Shaping a nanobody against the bacterial toxin RelE

The target was RelE, the toxin of a bacterial addiction module, with the sequence: MRVFVNKQFRRFSNENAISDDSLCKAVHEISIGLIHANLGGGIYKQRIARKGQGKSGGFRTIIFFKAHKTAFFILGFAKNAQDNLERNEVAGLKDLAGRMLSYDEKIIAIAVKDGALEEISCEQDVS

The site combined helical surfaces, parts of the strands and the neighbouring loops. The binder was a 117-residue nanobody, which began as: QVQLVESGGGLVQAGGSLRLSCAASGIILSKYRVAWYRQDPGKQRALVARIGTGGSLYYDDSVKGRFTISRDNAKNTVHLQMNSLKPEDTAVYYCNAYNILQGLQYWGQGTQVTVSS

None of these binders was made or assayed, so every structure and outcome is a computed prediction. Residues are numbered sequentially along each chain, without an antibody numbering scheme.

In the starting model, the binder's CDR1 formed a salt bridge with target E89, CDR2 gathered around target E86, and CDR3 lay against target L75, E89, G92 and L93. Each mutant was built on the current lead, initially this design, and compared with it.

The first mutant combined I100→A and L101→F in CDR3. I100 had rested against target L75 and E89, and L101 against target G92 and L93. Under this variant, the predicted interaction was strongly disfavoured, and no reliable pose emerged. Shrinking one hydrophobic side chain while enlarging its neighbour may have spoiled the fit, though neither change could be blamed alone.

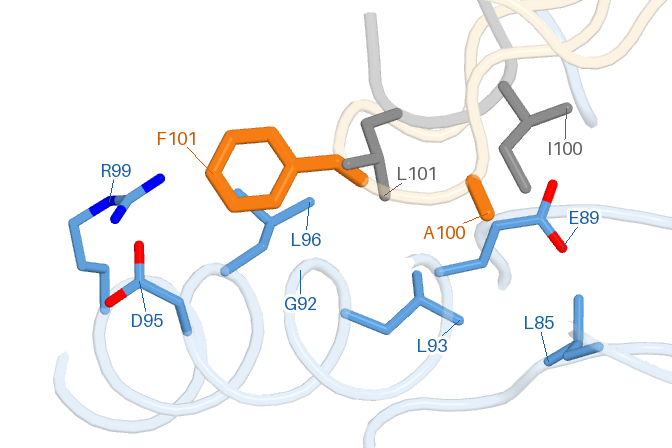
I100→A and L101→F near target E89, G92, L93 and L96, with old side chains gray, new ones orange and target residues blue. Here and below, any dashes link polar atoms that lie close in one sampled model; only those that persist from model to model count as bonds in the text.

Next came Y98→F and G103→A, also in CDR3. Y98 had only grazed target Q8 and L75, and G103 target Q8 and R11. Predicted binding, given these substitutions, dropped, and the binder could not be placed with confidence. The lost hydroxyl or the glycine's lost flexibility might have mattered, but such faint contacts explained little.

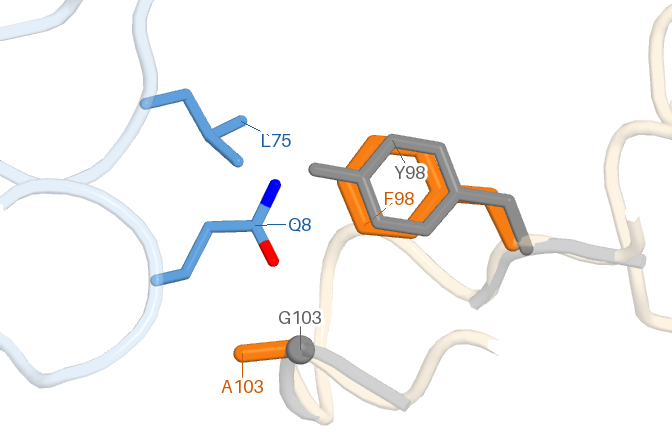
Y98→F and G103→A with target Q8 and L75.

R33→L replaced the CDR1 arginine that formed the salt bridge with target E89. When it was applied, modelled binding weakened sharply, leaving no dependable pose. Leucine is shorter and uncharged, so the likely cause was the loss of a partner for the glutamate.

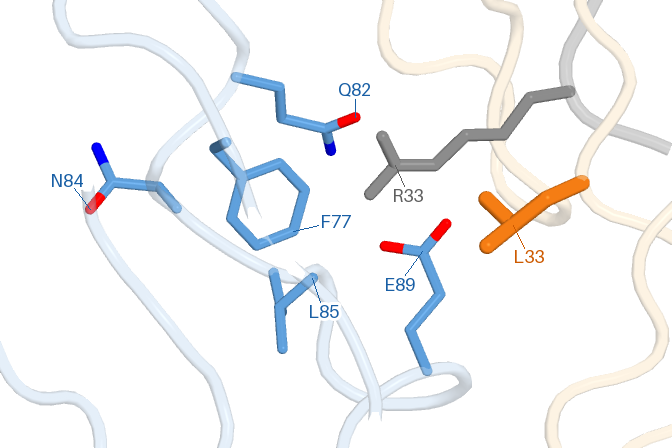
R33→L with target F77, N84, L85 and E89.

G55→Y in CDR2 was then paired with I100→F. The backbone of G55 had hydrogen-bonded to target E86, while I100 lay against target L75 and E89. Following these substitutions, the binder was predicted to bind far more weakly, and its placement became uncertain. Either new ring might have crowded the interface.

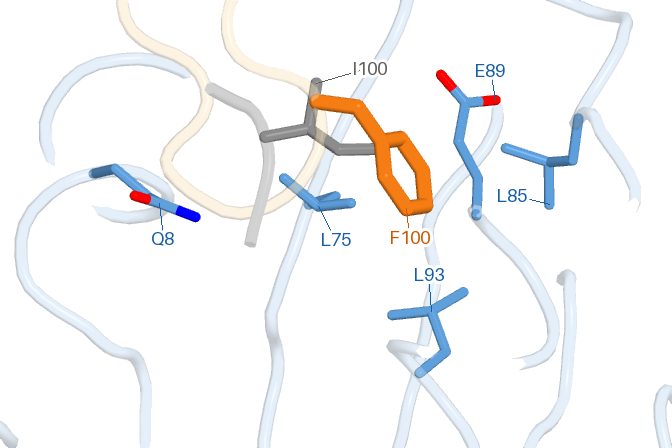
I100→F with target Q8, L75, L85, E89 and L93.

Another mutant joined V34→A in CDR1 with Y98→H. V34 had no lasting contact with the target, and Y98 brushed target Q8 and L75. The predicted effect was an improvement, and this mutant became the current lead. H98 hydrogen-bonded to target Q8, while A34 stayed out of contact. A compact polar ring plausibly suited the glutamine, although an indirect contribution from A34 could not be excluded.

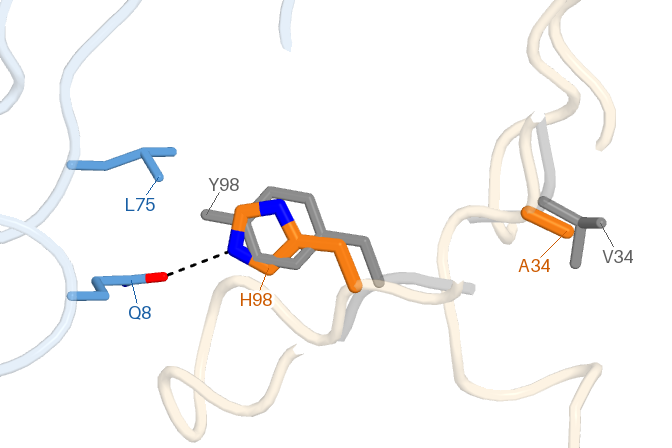
Y98→H and V34→A with target Q8 and L75.

T53→I and G54→E altered adjacent CDR2 positions. Both original residues had bonded to target E86 through their backbones, and the T53 side chain to target E86 and N88. Under this variant, the modelled interaction was favoured, and both substitutions were carried forward.

The backbone bonds to E86 survived, although the threonine's side-chain bonds were gone. E54 lay against target E86 and N88 and hydrogen-bonded to the backbone of R87 and N88. Elsewhere, binder L47 met target A81, and binder G103 lost a backbone bond to target R11. Target R87 and N88 begin a helix, where exposed amide groups welcome a carboxylate. This may have outweighed repulsion from E86, though the isoleucine's share was unknown.

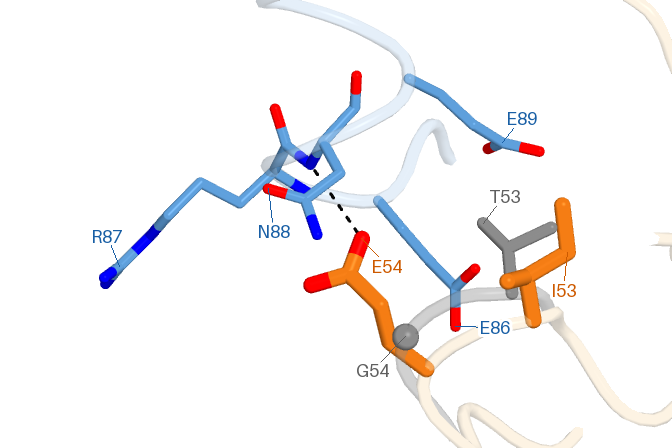
G54→E and T53→I with target E86, R87, N88 and E89.

E54→G and H98→Y restored two starting residues, replacing the glutamate that reached the backbone of target R87 and N88 and the histidine bonded to target Q8. Computed binding, given these reversions, fell. G54 retained only its backbone bond to target E86, while Y98 also bonded to Q8 and binder R50 gained a bond to the backbone of target A81. The missing glutamate contacts were the likelier explanation, but the two changes were not separated.

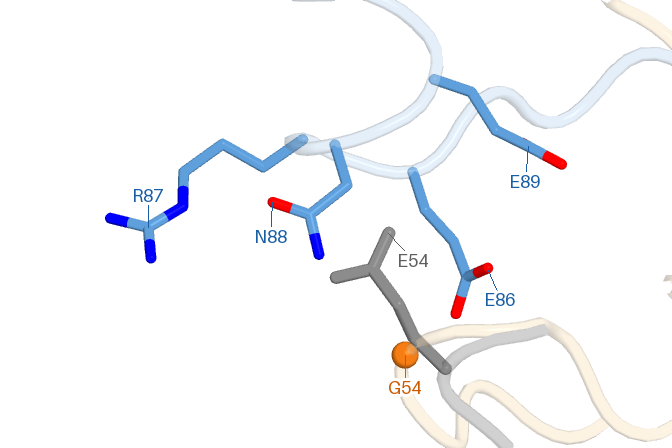
E54→G with target E86, R87, N88 and E89.

Q105→D changed a CDR3 residue that had only skimmed target R11. When it was applied, predicted binding persisted essentially unchanged, and the current lead was kept. D105 lay against R11 and formed a salt bridge with it. Binder D60 also paired with target K79, and Y58 replaced L47 against target A81. Exposed charge pairs often barely repay the cost of shedding water, which may explain why these brought no clear gain.

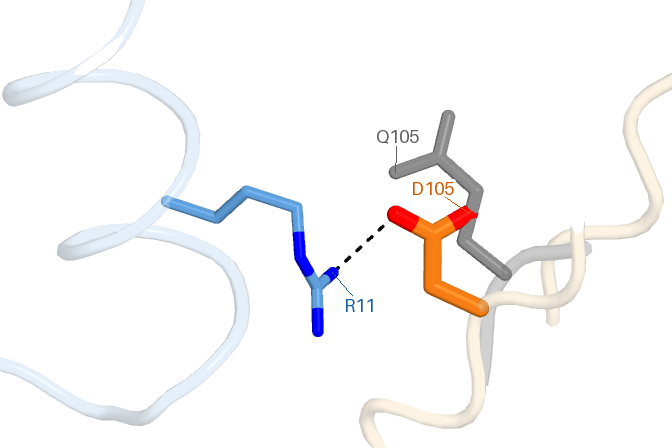
Q105→D with target R11.

I100→F was then made alone. In the current lead, I100 touched target L75 and E89 and bonded through its backbone to target Q8. Following the substitution, the binder was expected to bind more weakly. Yet F100 kept all these contacts and also reached target L85 and L93. The contacts did not explain the decline; perhaps the rigid ring fitted this hydrophobic patch less comfortably than isoleucine.

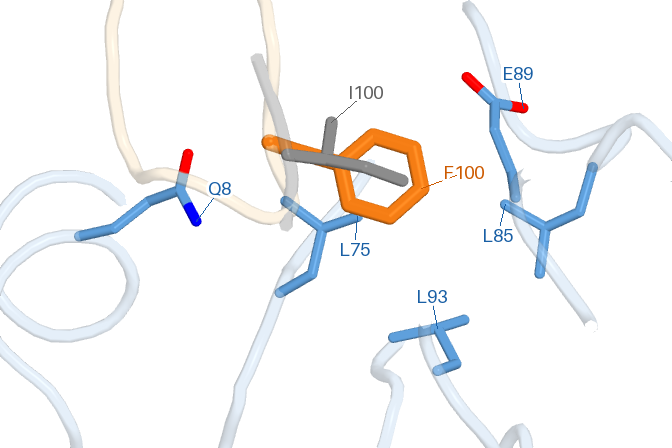
I100→F with target Q8, L75, L85, E89 and L93.

A35→G in CDR1 was combined with I100→N. A35 had no persistent target contact, whereas I100 met target Q8, L75 and E89. The forecast was a severe impairment, with no trustworthy pose. A polar amide probably suited the surface around L75 poorly, and the glycine might also have loosened the nanobody's fold.

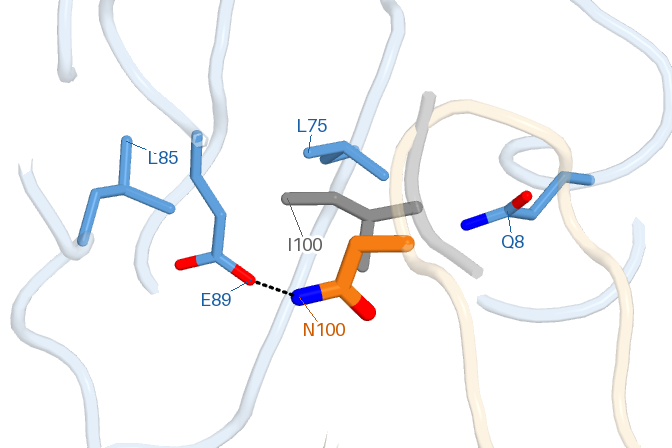
I100→N with target Q8, L75, L85 and E89.

R33→L was tried again in the current lead, where the arginine bonded to the backbone of target N84 as well as pairing with target E89. Under this variant, the predicted interaction was heavily disfavoured, and again no pose was convincing. The same result in two backgrounds suggested that this long, positive side chain anchored the interface.

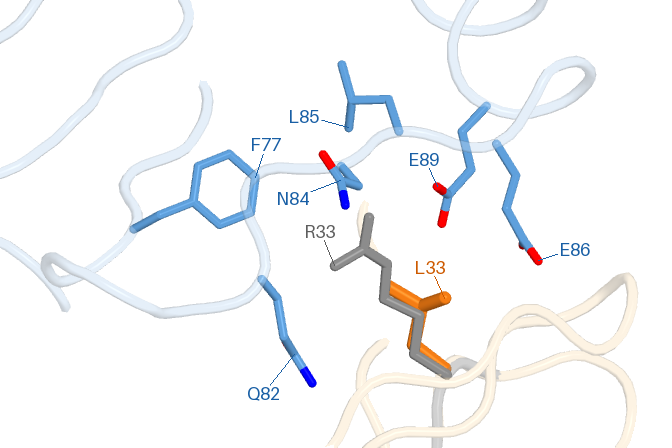
R33→L, laid onto the earlier design's pose, with target N84, L85, E86 and E89.

S56→K and Y58→D brought charges into CDR2. S56 had nestled against target E86, bonding through both backbone and side chain, and Y58 had bonded to the backbone of target N80. Modelled binding, given this pair, dropped. K56 touched target N84 and E86 and kept the backbone bond, but formed no salt bridge, while D58 touched and bonded to N84. Losing the serine's short bond to E86 may have been costly, as may losing the tyrosine's bulk.

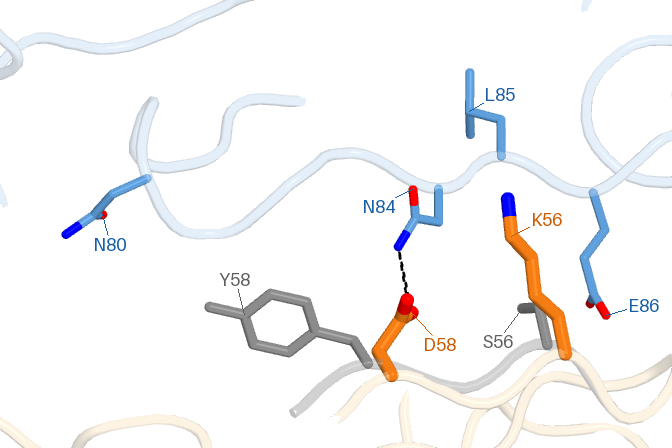
S56→K and Y58→D with target N80, N84, L85 and E86.

E54→Y replaced the glutamate that lay against target E86 and N88 and bonded to the backbone of R87 and N88. When it was applied, computed binding weakened greatly. Y54 kept the backbone bond to E86 and touched N88, but lost the bonds to the start of the helix. Those bonds apparently mattered more than relief from the neighbouring negative charge, and the bulky ring may have added a penalty of its own.

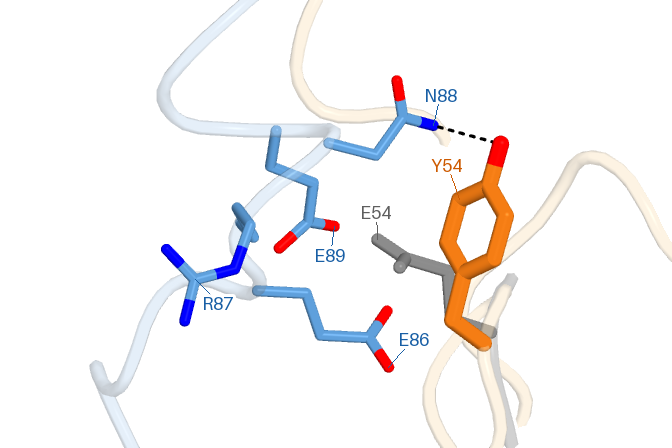
E54→Y with target E86, R87, N88 and E89.

G103→D added a side chain where CDR3 had made only glancing contact with target Q8. Following this substitution, the binder was predicted to bind more strongly, and the mutant became the current lead. D103 settled against target N6, K7 and Q8 and bonded to the backbone of K7 and Q8. These two residues open another helix, so the carboxylate probably capped it. In addition, binder H98 closed against Q8, D60 paired with target K79, and Y58 took over from L47 at target A81.

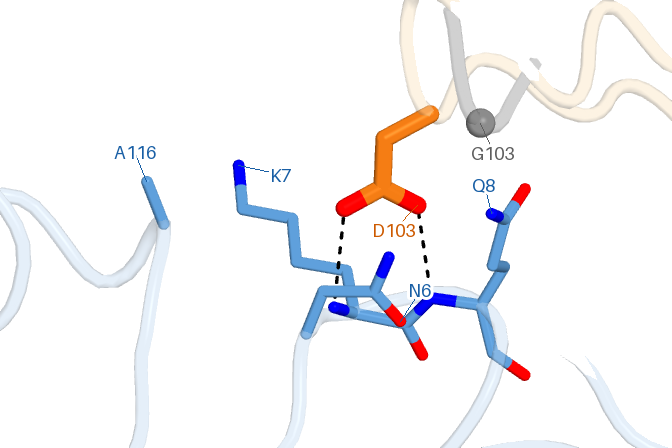
G103→D with target N6, K7, Q8 and A116.

L101→A shortened the CDR3 side chain that covered target G92 and L93. The predicted consequence was a large impairment. A101 still touched G92 but no longer reached L93, and binder I100 lost its contact with target E89. Leucine seemed both to fill the space over the helix and to hold its neighbour in place.

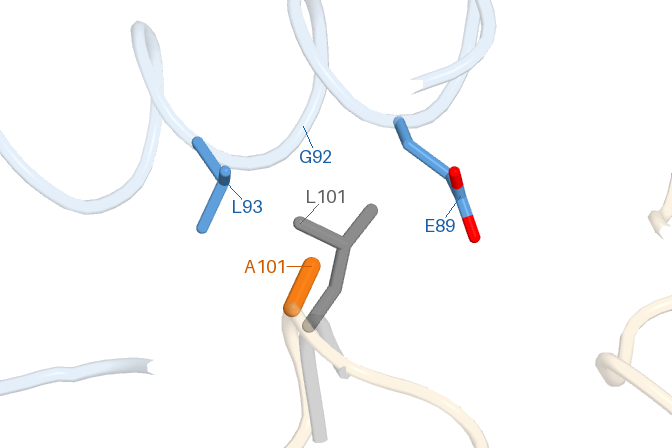
L101→A with target E89, G92 and L93.

Y58→L exchanged the CDR2 ring that now rested on target A81 and Q82 for an aliphatic side chain. Under this variant, the modelled interaction was about the same, and the current lead was retained. L58 made the same contacts, although binder R33 lost its bond to the backbone of target N84. Nonpolar bulk appeared sufficient here, with no need for a ring or hydroxyl.

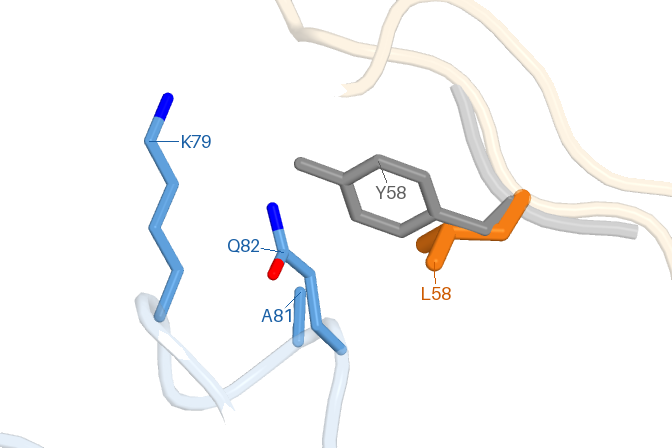
Y58→L with target K79, A81 and Q82.

D103→T replaced the aspartate that lay against target N6, K7 and Q8 and bonded to the backbone of the latter two. Predicted binding, given this substitution, fell steeply. T103 merely touched Q8, and the contacts of binder D60 with target K79 and of H98 against Q8 were reduced, the salt bridge and close packing both disappearing. A neutral, branched side chain apparently could not cap the helix as the carboxylate had.

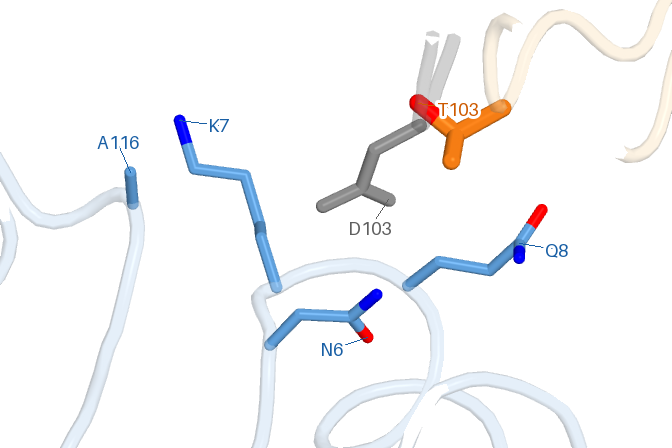
D103→T with target N6, K7, Q8 and A116.

The best design overall carried V34→A, T53→I, G54→E, Y98→H and G103→D. It was predicted to bind far better than the starting nanobody, with a confidently modelled interface. Its sequence was: QVQLVESGGGLVQAGGSLRLSCAASGIILSKYRAAWYRQDPGKQRALVARIGIEGSLYYDDSVKGRFTISRDNAKNTVHLQMNSLKPEDTAVYYCNAHNILQDLQYWGQGTQVTVSS

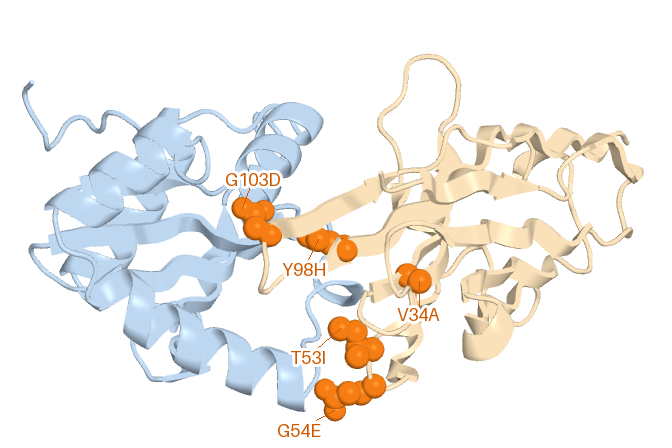
The final complex, with the target pale blue, the binder pale orange and the side chains that differ from the start as orange spheres.

Against this target, the predictions favoured carboxylates at binder positions 54 and 103, each facing the exposed backbone at the start of a helix, at target R87 and N88 and at target K7 and Q8. They favoured a long positive side chain, R33, opposite target E89, and aliphatic side chains, I100 and L101, against target L75, G92 and L93. The preferred CDR2 held target E86 through the backbone of positions 53 to 56 and the hydroxyl of S56. H98 offered a polar partner to target Q8, though its benefit was never isolated, and position 58 accepted either tyrosine or leucine.

The predictions argued against leucine at binder position 33, an aromatic ring at 54 or 100, alanine at 101 and threonine at 103. Small or polar residues at 100, a ring at 55 or 101, and charges at 56 and 58 also fared poorly, but only in combinations. An added salt bridge to target R11 brought no clear benefit. What the models favoured was a side chain matched in size and chemistry to its place, and extra contacts alone did not ensure that.